Designing a minibinder for a cyanobacterial restriction endonuclease domain

How can a small protein grip a surface where hydrophobic side chains, charged groups and exposed backbone lie side by side? Covering nonpolar surface is generally favorable, but polar groups that lose their water need new partners. That is the problem posed by this target, a restriction endonuclease domain-containing protein from Cyanobacteriota. The structures here are computed models, so every effect on binding is a prediction, not a measurement.

Target sequence: MAITLTEAEQQAFAFLMQDLEIFPDCQQWFAILSSRFIKDWYVVEIGVVGLPDKWIVQVYDSGECDPNYTFSSPLFVEDTVALPQQIADLLTLERRTGGLR

Starting binder, 82 residues: GKIIVIEVNIEDPNRPRRLYLYLDEDGEPEEEYDIEGLSNKEIIEKIKEIAKKYIDEEKVESFFSVFEGKPLRNEKFIFRER

Predicted starting complex, target first:
């Protein structure tokens, strides 16, 4: 039985918050940017309000999330928003991963 | 787990227009590709081609559907495998 688009958004958000271990009081800084159904699954884009960073989570029509989500960010990001420490640390780590060291 | 990073350098006048592929290593690119003369659409297709070497084809297509109709910019894409 297939879930709805709204249910897929909720599943993706909950999964990401749990997987990134975001404190409950920091979760309000994250938002659904977009969602769509493609063939057999949902693709849900989640970001931090006011920032260009994104996570892309695929949700099967059963509601199960693919644990291998993708992170995307511009090569150059200036911090123009005061962020809770957990979120600032998370973004520093995610943006640094790979070849931009 | 694996980490696959693809960097796109398009609009830095001090750097050549290239794609860089990094695997979870010491920060040296595993592969580099010249993208001079390619359209934004051609660049996206090249990124997909590279990503598909490591990531399921349908997953790559679904991920890049988010970028349809958007201007391509200097960007880093991080794919993780567990």
């Amino acid at each position: 039985m297939a879930i709805t688009l709204t249910e897929a958004e909720q599943q993706a958000f909950a999964f990401l918050m749990q997987d990134l271990e975001i404190f409950p009081d920091c979760q309000q800084w994250f938002a659904i940017l977009s969602s769509r159904f493609i063939k057999d699954w949902y693709v849900v884009e989640i970001g931090v309000v006011g920032l260009p960073d994104k996570w892309i989570v695929q949700v099967y029509d059963s509601g199960e999330c693919d644990p291998n989500y993708t992170f995307s960010s511009p090569l150059f990001v200036e911090d123009t928003v005061a962020l809770p420490q957990q979120i600032a640390d998370l973004l520093t780590l995610e943006r640094r991963t790979g070849g931009l060291r | 787990g694996k980490i696959i990073v693809i960097e796109v350098n398009i609009e830095d006048p001090n750097r050549p227009r290239r794609l860089y592929l990094y695997l979870d290593e010491d920060g040296e690119p595993e592969e580099e590709y010249d993208i001079e003369g390619l359209s934004n659409k051609e660049i996206i297709e090249k990124i997909k081609e590279i990503a598909k070497k490591y990531i399921d084809e349908e997953k790559v297509e679904s991920f890049f559907s988010v970028f349809e109709g958007k201007p391509l910019r200097n960007e880093k894409f991080i794919f993780r495998e567990r």

Each trial mutates the working design, the best so far, and is compared with it.

Trial 1. Binder S62, in helix 2, rests against target W41 and hydrogen-bonds to it. What does S62E do? Prediction: It is expected to reduce affinity sharply, and S62 stays. The variant has no reliable bound model. Glutamate is probably too large, or too costly to strip of water, for the space beside this tryptophan.

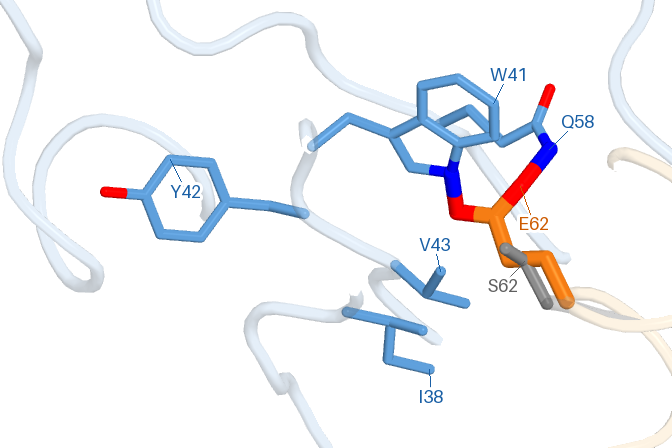
Binder S62E near target W41, V43 and Q58, with the old side chain gray, the new one orange and target residues blue. Dashes in these pictures mark polar contacts in a single prediction; the text goes by what most predictions agree on, which may be fewer bonds.

Trial 2. In strand 4, binder R80 forms a salt bridge with target E94. How does R80K compare? Prediction: Affinity is expected to be about the same, so the working design is unchanged. Lysine keeps the salt bridge, suggesting that either positive side chain can serve here.

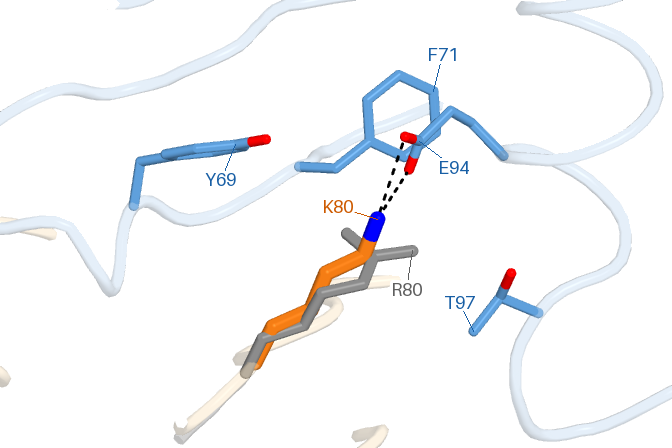
Binder R80K with target F71, E94 and T97.

Trial 3. Binder loop residue N74 lies against target L75, and their backbones share a hydrogen bond. What follows from N74G? Prediction: The variant is expected to be a stronger binder and becomes the working design. Glycine gives up the packing but keeps the backbone bond. Elsewhere, binder D12 meets target F76, and binder D26 forms a salt bridge with target R101. A more flexible loop may let the binder settle differently.

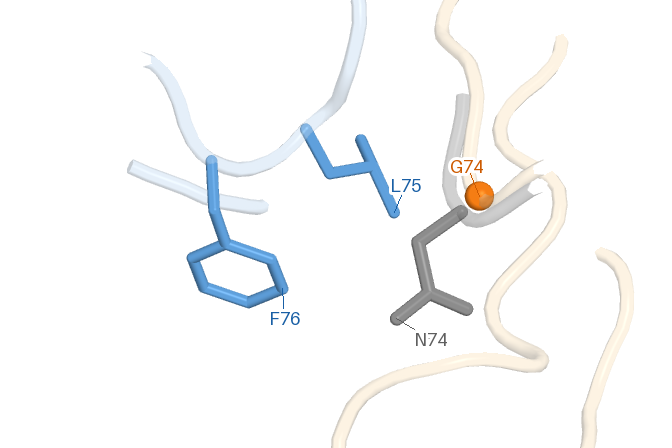
Binder N74G beside target L75 and F76.

Trial 4. Binder loop residue D12 touches target F76, while binder K59, in helix 2, contacts target Q58 and N68 and forms a salt bridge with D66. What about D12M+K59L? Prediction: The pair is expected to reduce affinity and is dropped. Methionine still touches F76, but leucine retains only packing against Q58. The lost polar contacts are a plausible cause, though neither mutation is tested alone.

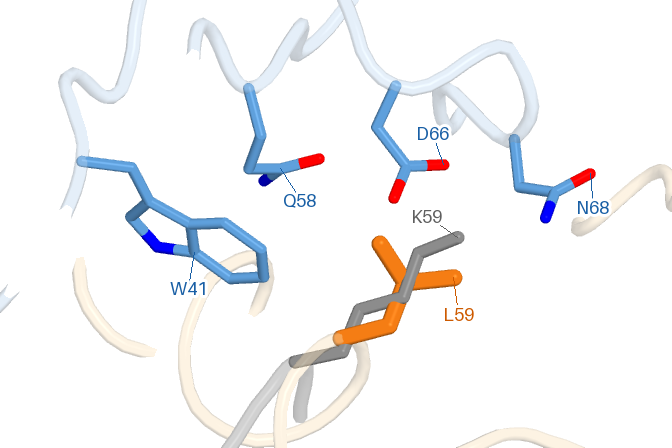
Binder K59L among target W41, Q58, D66 and N68.

Trial 5. Binder E75, in strand 4, hydrogen-bonds to target S72 and sits against S73. Does E75Q matter? Prediction: Affinity is expected to hold roughly steady, and E75 remains. Glutamine preserves the bond to S72 and now leans on target P74. In this design, a polar group of similar shape seems sufficient.

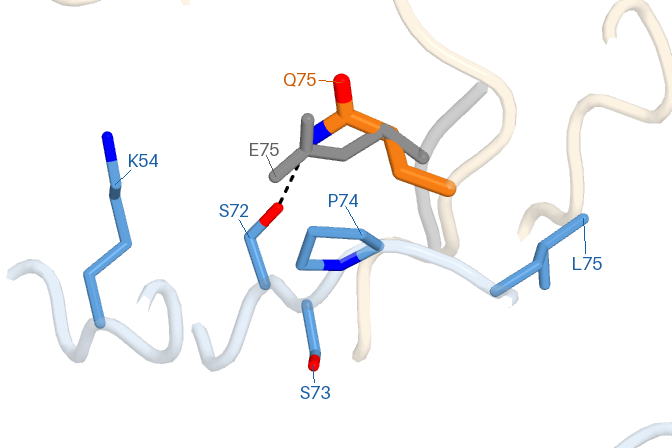
Binder E75Q with target K54, S72, S73 and P74.

Trial 6. From strand 1, binder E7 reaches target L75. What is the effect of E7S? Prediction: A weaker binder is expected, so E7 is retained. Serine only grazes L75, and may be too short to stand in for glutamate, whose carbon chain can lie along a leucine while its charged tip stays hydrated.

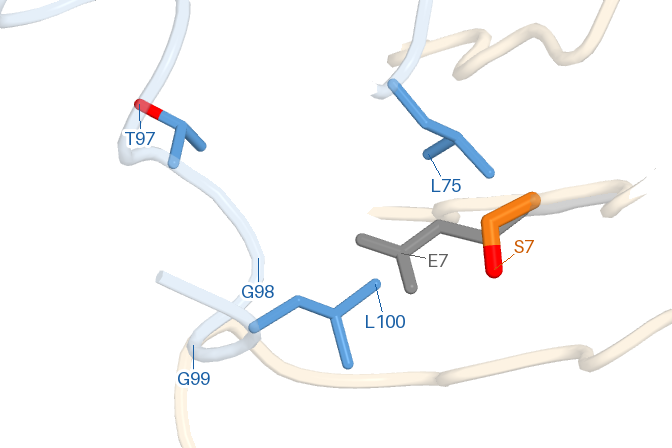
Binder E7S near target L75, G99 and L100.

Trial 7. Binder F79, in strand 4, rests on target T70. How does F79Y fare? Prediction: The mutation is expected to enhance affinity and is carried forward alongside N74G. Tyrosine lies against target N68 instead, and binder E75 gains a hydrogen bond to the backbone of target S73. A more polar ring may suit these polar neighbors, although no bond from its hydroxyl to the target appears.

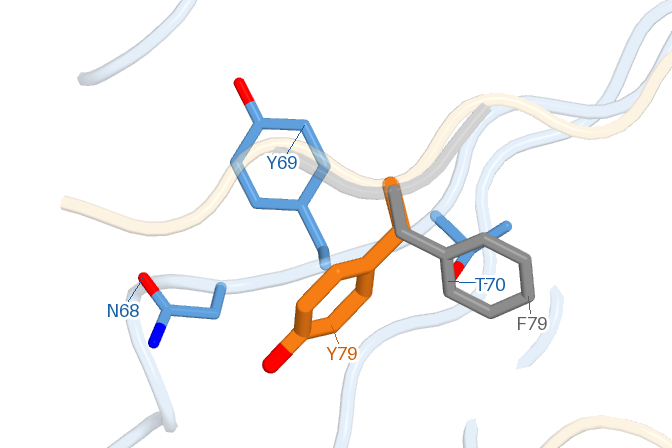
Binder F79Y alongside target N68, Y69 and T70.

Trial 8. Binder I78, in strand 4, pairs with the backbone of target F71 and packs against F71 and T97. The binder's terminal R82 forms a salt bridge with target D19 and contacts P67 and N68. What comes of I78L+R82F? Prediction: This variant is expected to be a much weaker binder and is set aside. Leucine reproduces the isoleucine contacts, whereas phenylalanine keeps P67 and N68 but loses the salt bridge. The missing charge could matter, but so could the altered branching at position 78; the trial cannot separate them.

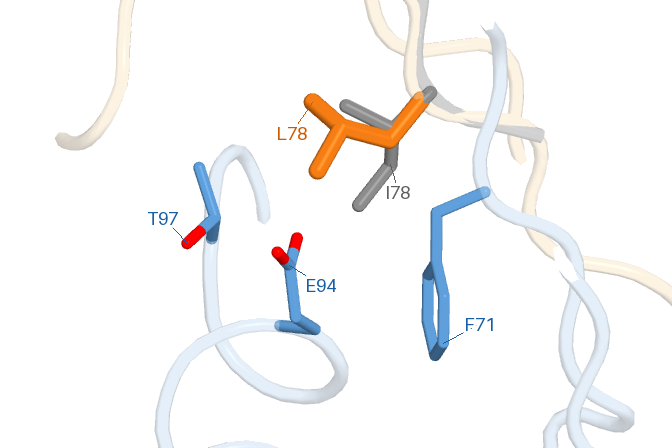
Binder I78L with target F71, E94 and T97.

Trial 9. Binder S62 still packs against target W41 and hydrogen-bonds to it. What if the mutation is S62I? Prediction: Isoleucine is expected to reduce affinity greatly, and serine stays. The model cannot place this variant with confidence. Since charged and hydrophobic replacements fare alike, the likely requirement is small size, perhaps together with the hydroxyl.

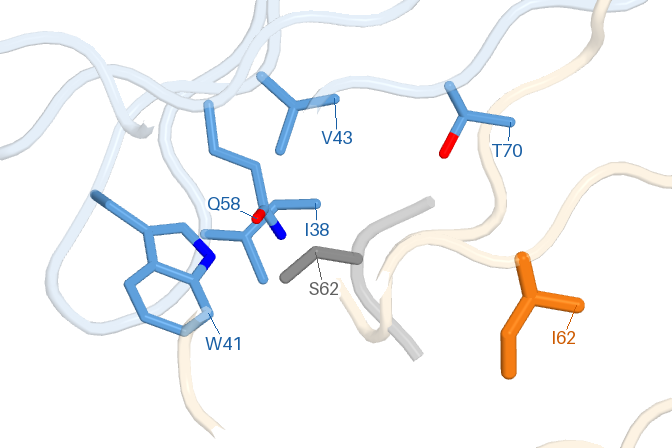
Binder S62I, laid onto the earlier design's pose, near target W41, V43 and Q58.

Trial 10. Binder K76, in strand 4, pairs its backbone with target S73, hydrogen-bonds to the backbone of target R95 and T97, and lies near the like charge of target R101. What does K76V bring? Prediction: A far weaker binder is expected, and K76 is kept. No dependable bound arrangement emerges. Valine generally suits strands, but it lacks the reach and the amino group that probably let lysine fasten onto R95 and T97.

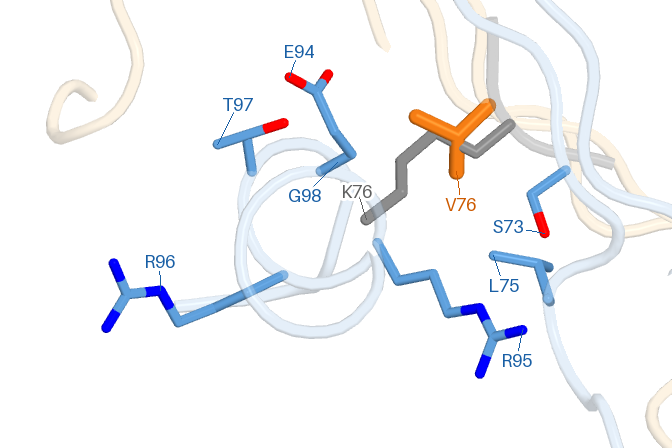
Binder K76V with target S73, L75, R95 and T97.

Trial 11. Binder E75 now has a salt bridge to target K54, hydrogen bonds to S72 and the S73 backbone, and packing against S73 and P74. Where does E75Y lead? Prediction: It is expected to reduce affinity by a wide margin and is not adopted. Tyrosine merely brushes target S73, P74 and L75, with none of those polar bonds. A rigid, bulky ring apparently cannot put its hydroxyl where the tip of glutamate sits.

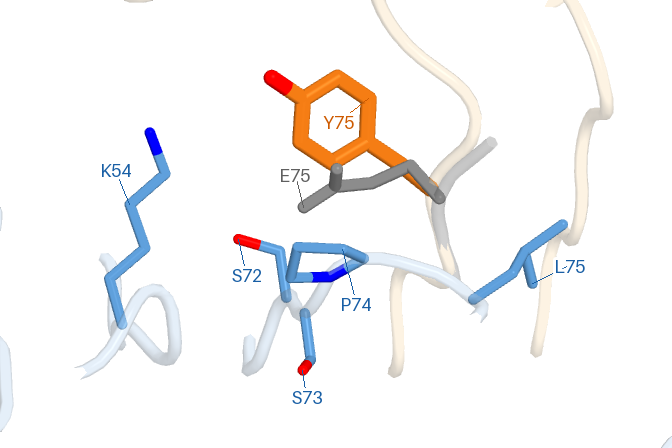
Binder E75Y near target K54, S72, S73 and P74.

Trial 12. Binder K59 now lies against target W41 and Q58 while pairing its charge with D66. How does K59N perform? Prediction: The variant is expected to be a weaker binder, so lysine remains. Asparagine hydrogen-bonds to Q58 but loses the packing and the salt bridge. This single mutation suggests that the length and charge of lysine matter, consistent with trial 4.

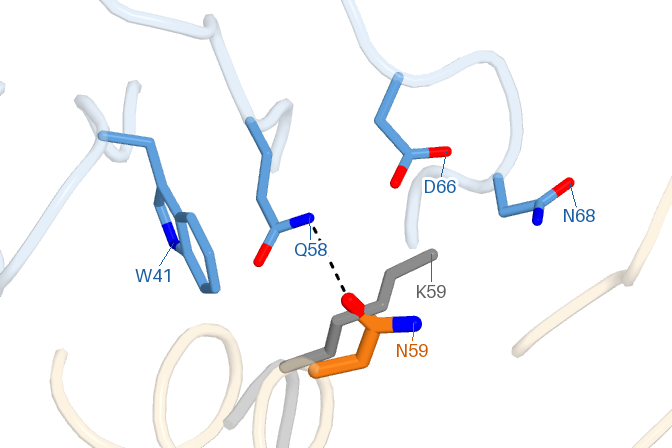
Binder K59N among target W41, Q58, D66 and N68.

Trial 13. With binder D12 against target F76, and binder K59 engaging target W41, Q58 and D66, what does D12F+K59Q do? Prediction: Together they are expected to reduce affinity, and neither is kept. Phenylalanine maintains the F76 contact. Glutamine touches Q58 and offers D66 a neutral hydrogen bond in place of the salt bridge. That fits the pattern at position 59, although D12F may also contribute.

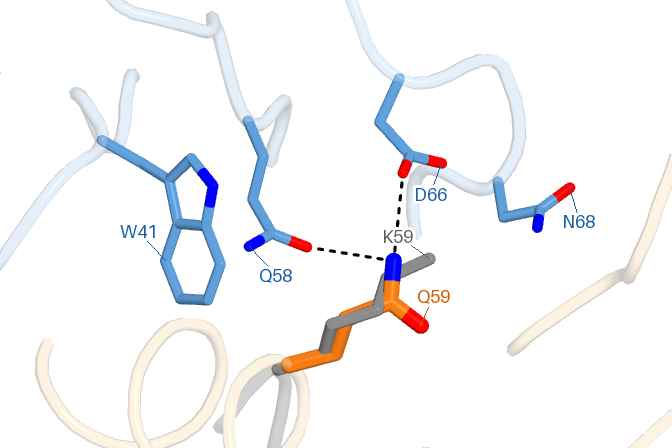
Binder K59Q with target W41, Q58, D66 and N68.

Trial 14. Binder E7 lies against target L75. What happens with E7Y? Prediction: A weaker binder is expected, leaving the working design as it is. Tyrosine covers target L75 and L100, but binder E25 loses a backbone hydrogen bond with target G98. Taken with E7S, this hints that glutamate's combination of reach, flexibility and charge matters more than added bulk.

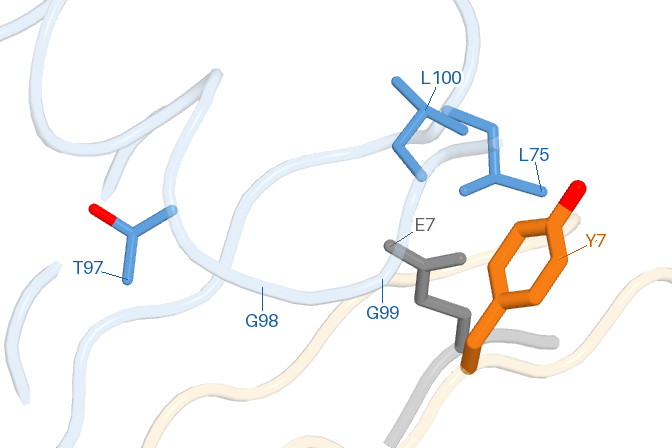
Binder E7Y beside target L75, G98 and L100.

Trial 15. Binder F63, in helix 2, presses against target I56 and T70. What is the result of F63T? Prediction: Threonine is expected to enhance affinity, and it joins N74G+F79Y in the working design. It still touches I56 and T70 and adds a hydrogen bond to target Q58. Binder S62 also bonds to Q58, and binder K70 gains a salt bridge with target E45, while binder E75 loses its bridge to target K54. A methyl and a hydroxyl probably match this partly polar patch better than a large ring does.

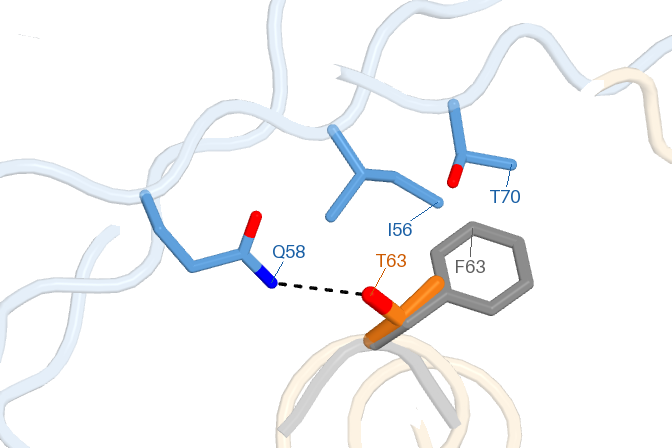
Binder F63T with target I56, Q58 and T70.

Trial 16. In this working design, binder E75 hydrogen-bonds to target S72 and touches S73. How does E75Q behave here? Prediction: It is expected to be a much weaker binder, so glutamate stays. No trustworthy complex is obtained, although the same mutation is about neutral in trial 5. The contacts do not explain the difference; tolerance seems to depend on the rest of the sequence, which now includes F63T+F79Y.

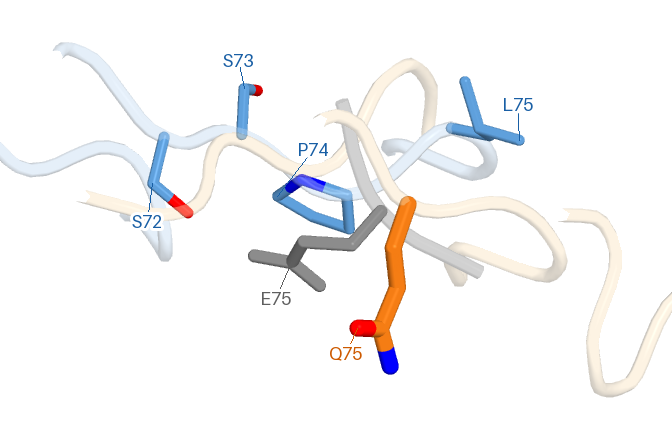
Binder E75Q, laid onto the earlier design's pose, near target S72, S73, P74 and L75.

Trial 17. Binder V66, in helix 2, nestles against target R36, E45 and I56. What does V66Y change? Prediction: It is expected to reduce affinity and is discarded. Tyrosine spreads over target S34, R36, V43 and E45, hydrogen-bonding to S34 and the backbone of S35 and V43, but it leaves I56. The new bonds may not repay the loss of hydrophobic packing and the cost of burying polar groups.

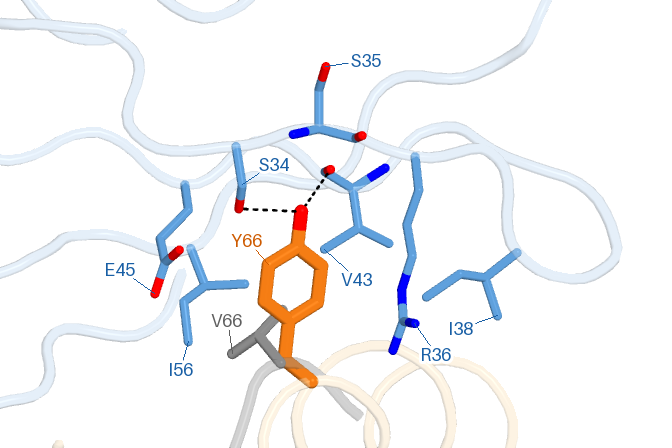
Binder V66Y among target S34, R36, V43, E45 and I56.

Trial 18. Binder F77, in strand 4, sits against target S72. How does F77V compare? Prediction: A large drop in affinity is expected, and F77 stays. Valine makes no consistent contact with the target, the binder shifts, and binder T63 loses its hold on target I56 and Q58. The ring may act as a brace that positions helix 2 as well as strand 4.

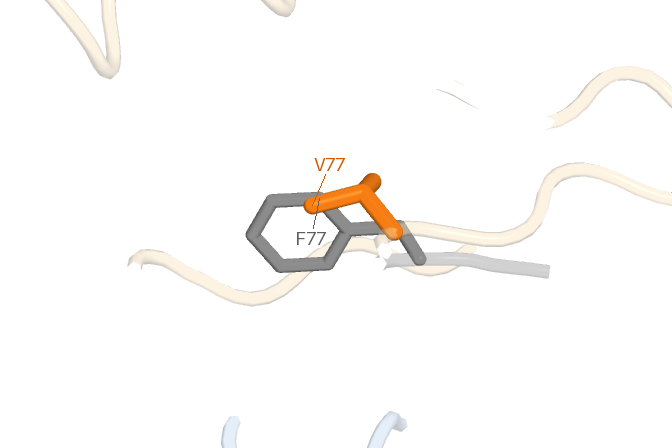
Binder F77V, with the old binder laid onto the new pose and no target residue near enough to draw.

Trial 19. Binder F67, in helix 2, contacts target K54 and I56, and binder G74 shares a backbone hydrogen bond with target L75. What about F67I+G74N? Prediction: The combination is expected to enhance affinity and becomes the working design. Isoleucine has no persistent target contact, while the restored asparagine keeps the backbone bond and again lies against L75. Binder K76 gains packing with target R95, and binder F77 with target T70. A smaller residue at 67 might let the strand seat better, but neither mutation can be credited alone. Given trial 3, the preference at 74 may depend on context.

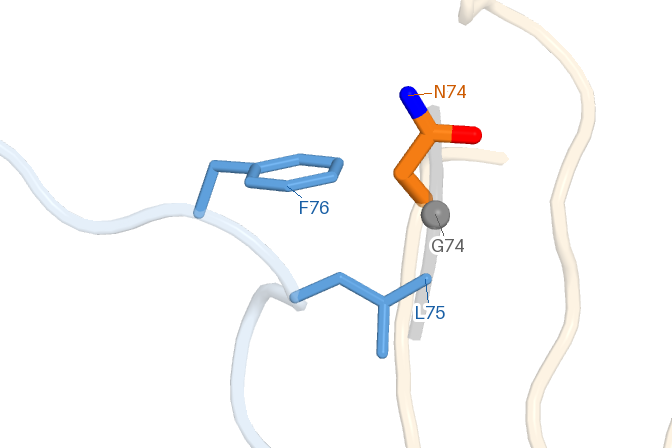
Binder G74N beside target L75 and F76.

Which design is best overall? It is the one from trial 19, which is expected to be a much stronger binder than the start and has a confidently modeled interface. It carries F63T+F67I+F79Y, with position 74 back to asparagine.

Final binder: GKIIVIEVNIEDPNRPRRLYLYLDEDGEPEEEYDIEGLSNKEIIEKIKEIAKKYIDEEKVESTFSVIEGKPLRNEKFIYRER

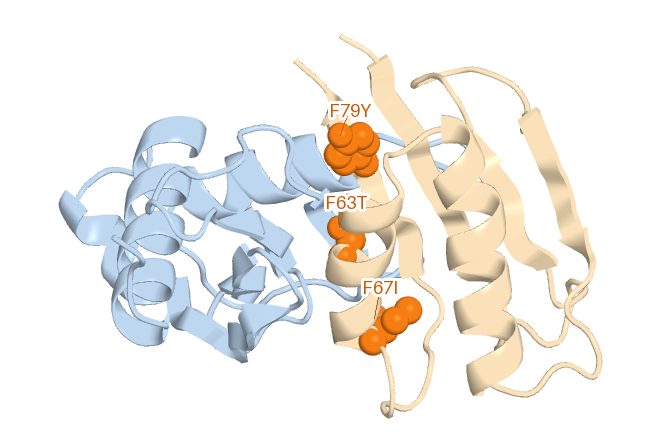
The whole final complex, with the target pale blue, the binder pale orange and the side chains of F63T+F67I+F79Y as orange spheres.

What does this target want from a binder? The predictions favor a strand and its preceding loop paired with the target's backbone, binder N74, K76 and I78 meeting target L75, S73 and F71 respectively. Along this stretch of the binder they favor glutamate at 75 for target S72, lysine at 76 to reach the backbone of target R95 and T97, a large ring at 77 and tyrosine at 79. Either arginine or lysine serves at 80 where tested. Binder I78 and R82, the latter paired with target D19, are best retained, although they are only tested together.

On the binder's helix 2, the predictions favor lysine at 59 for target D66, a small serine at 62 beside target W41, threonine at 63 between target I56 and Q58, and a compact valine at 66. Isoleucine at 67 is favored in company with N74, and strand 1 does best with glutamate at 7.

They argue against enlarging binder position 62, removing the positive charge at 59, putting valine at 76 or 77, and placing tyrosine at 7, 66 or 75. Extra contacts do not guarantee higher predicted affinity, and a mutation tolerated in one design, such as E75Q, should not be assumed safe in another.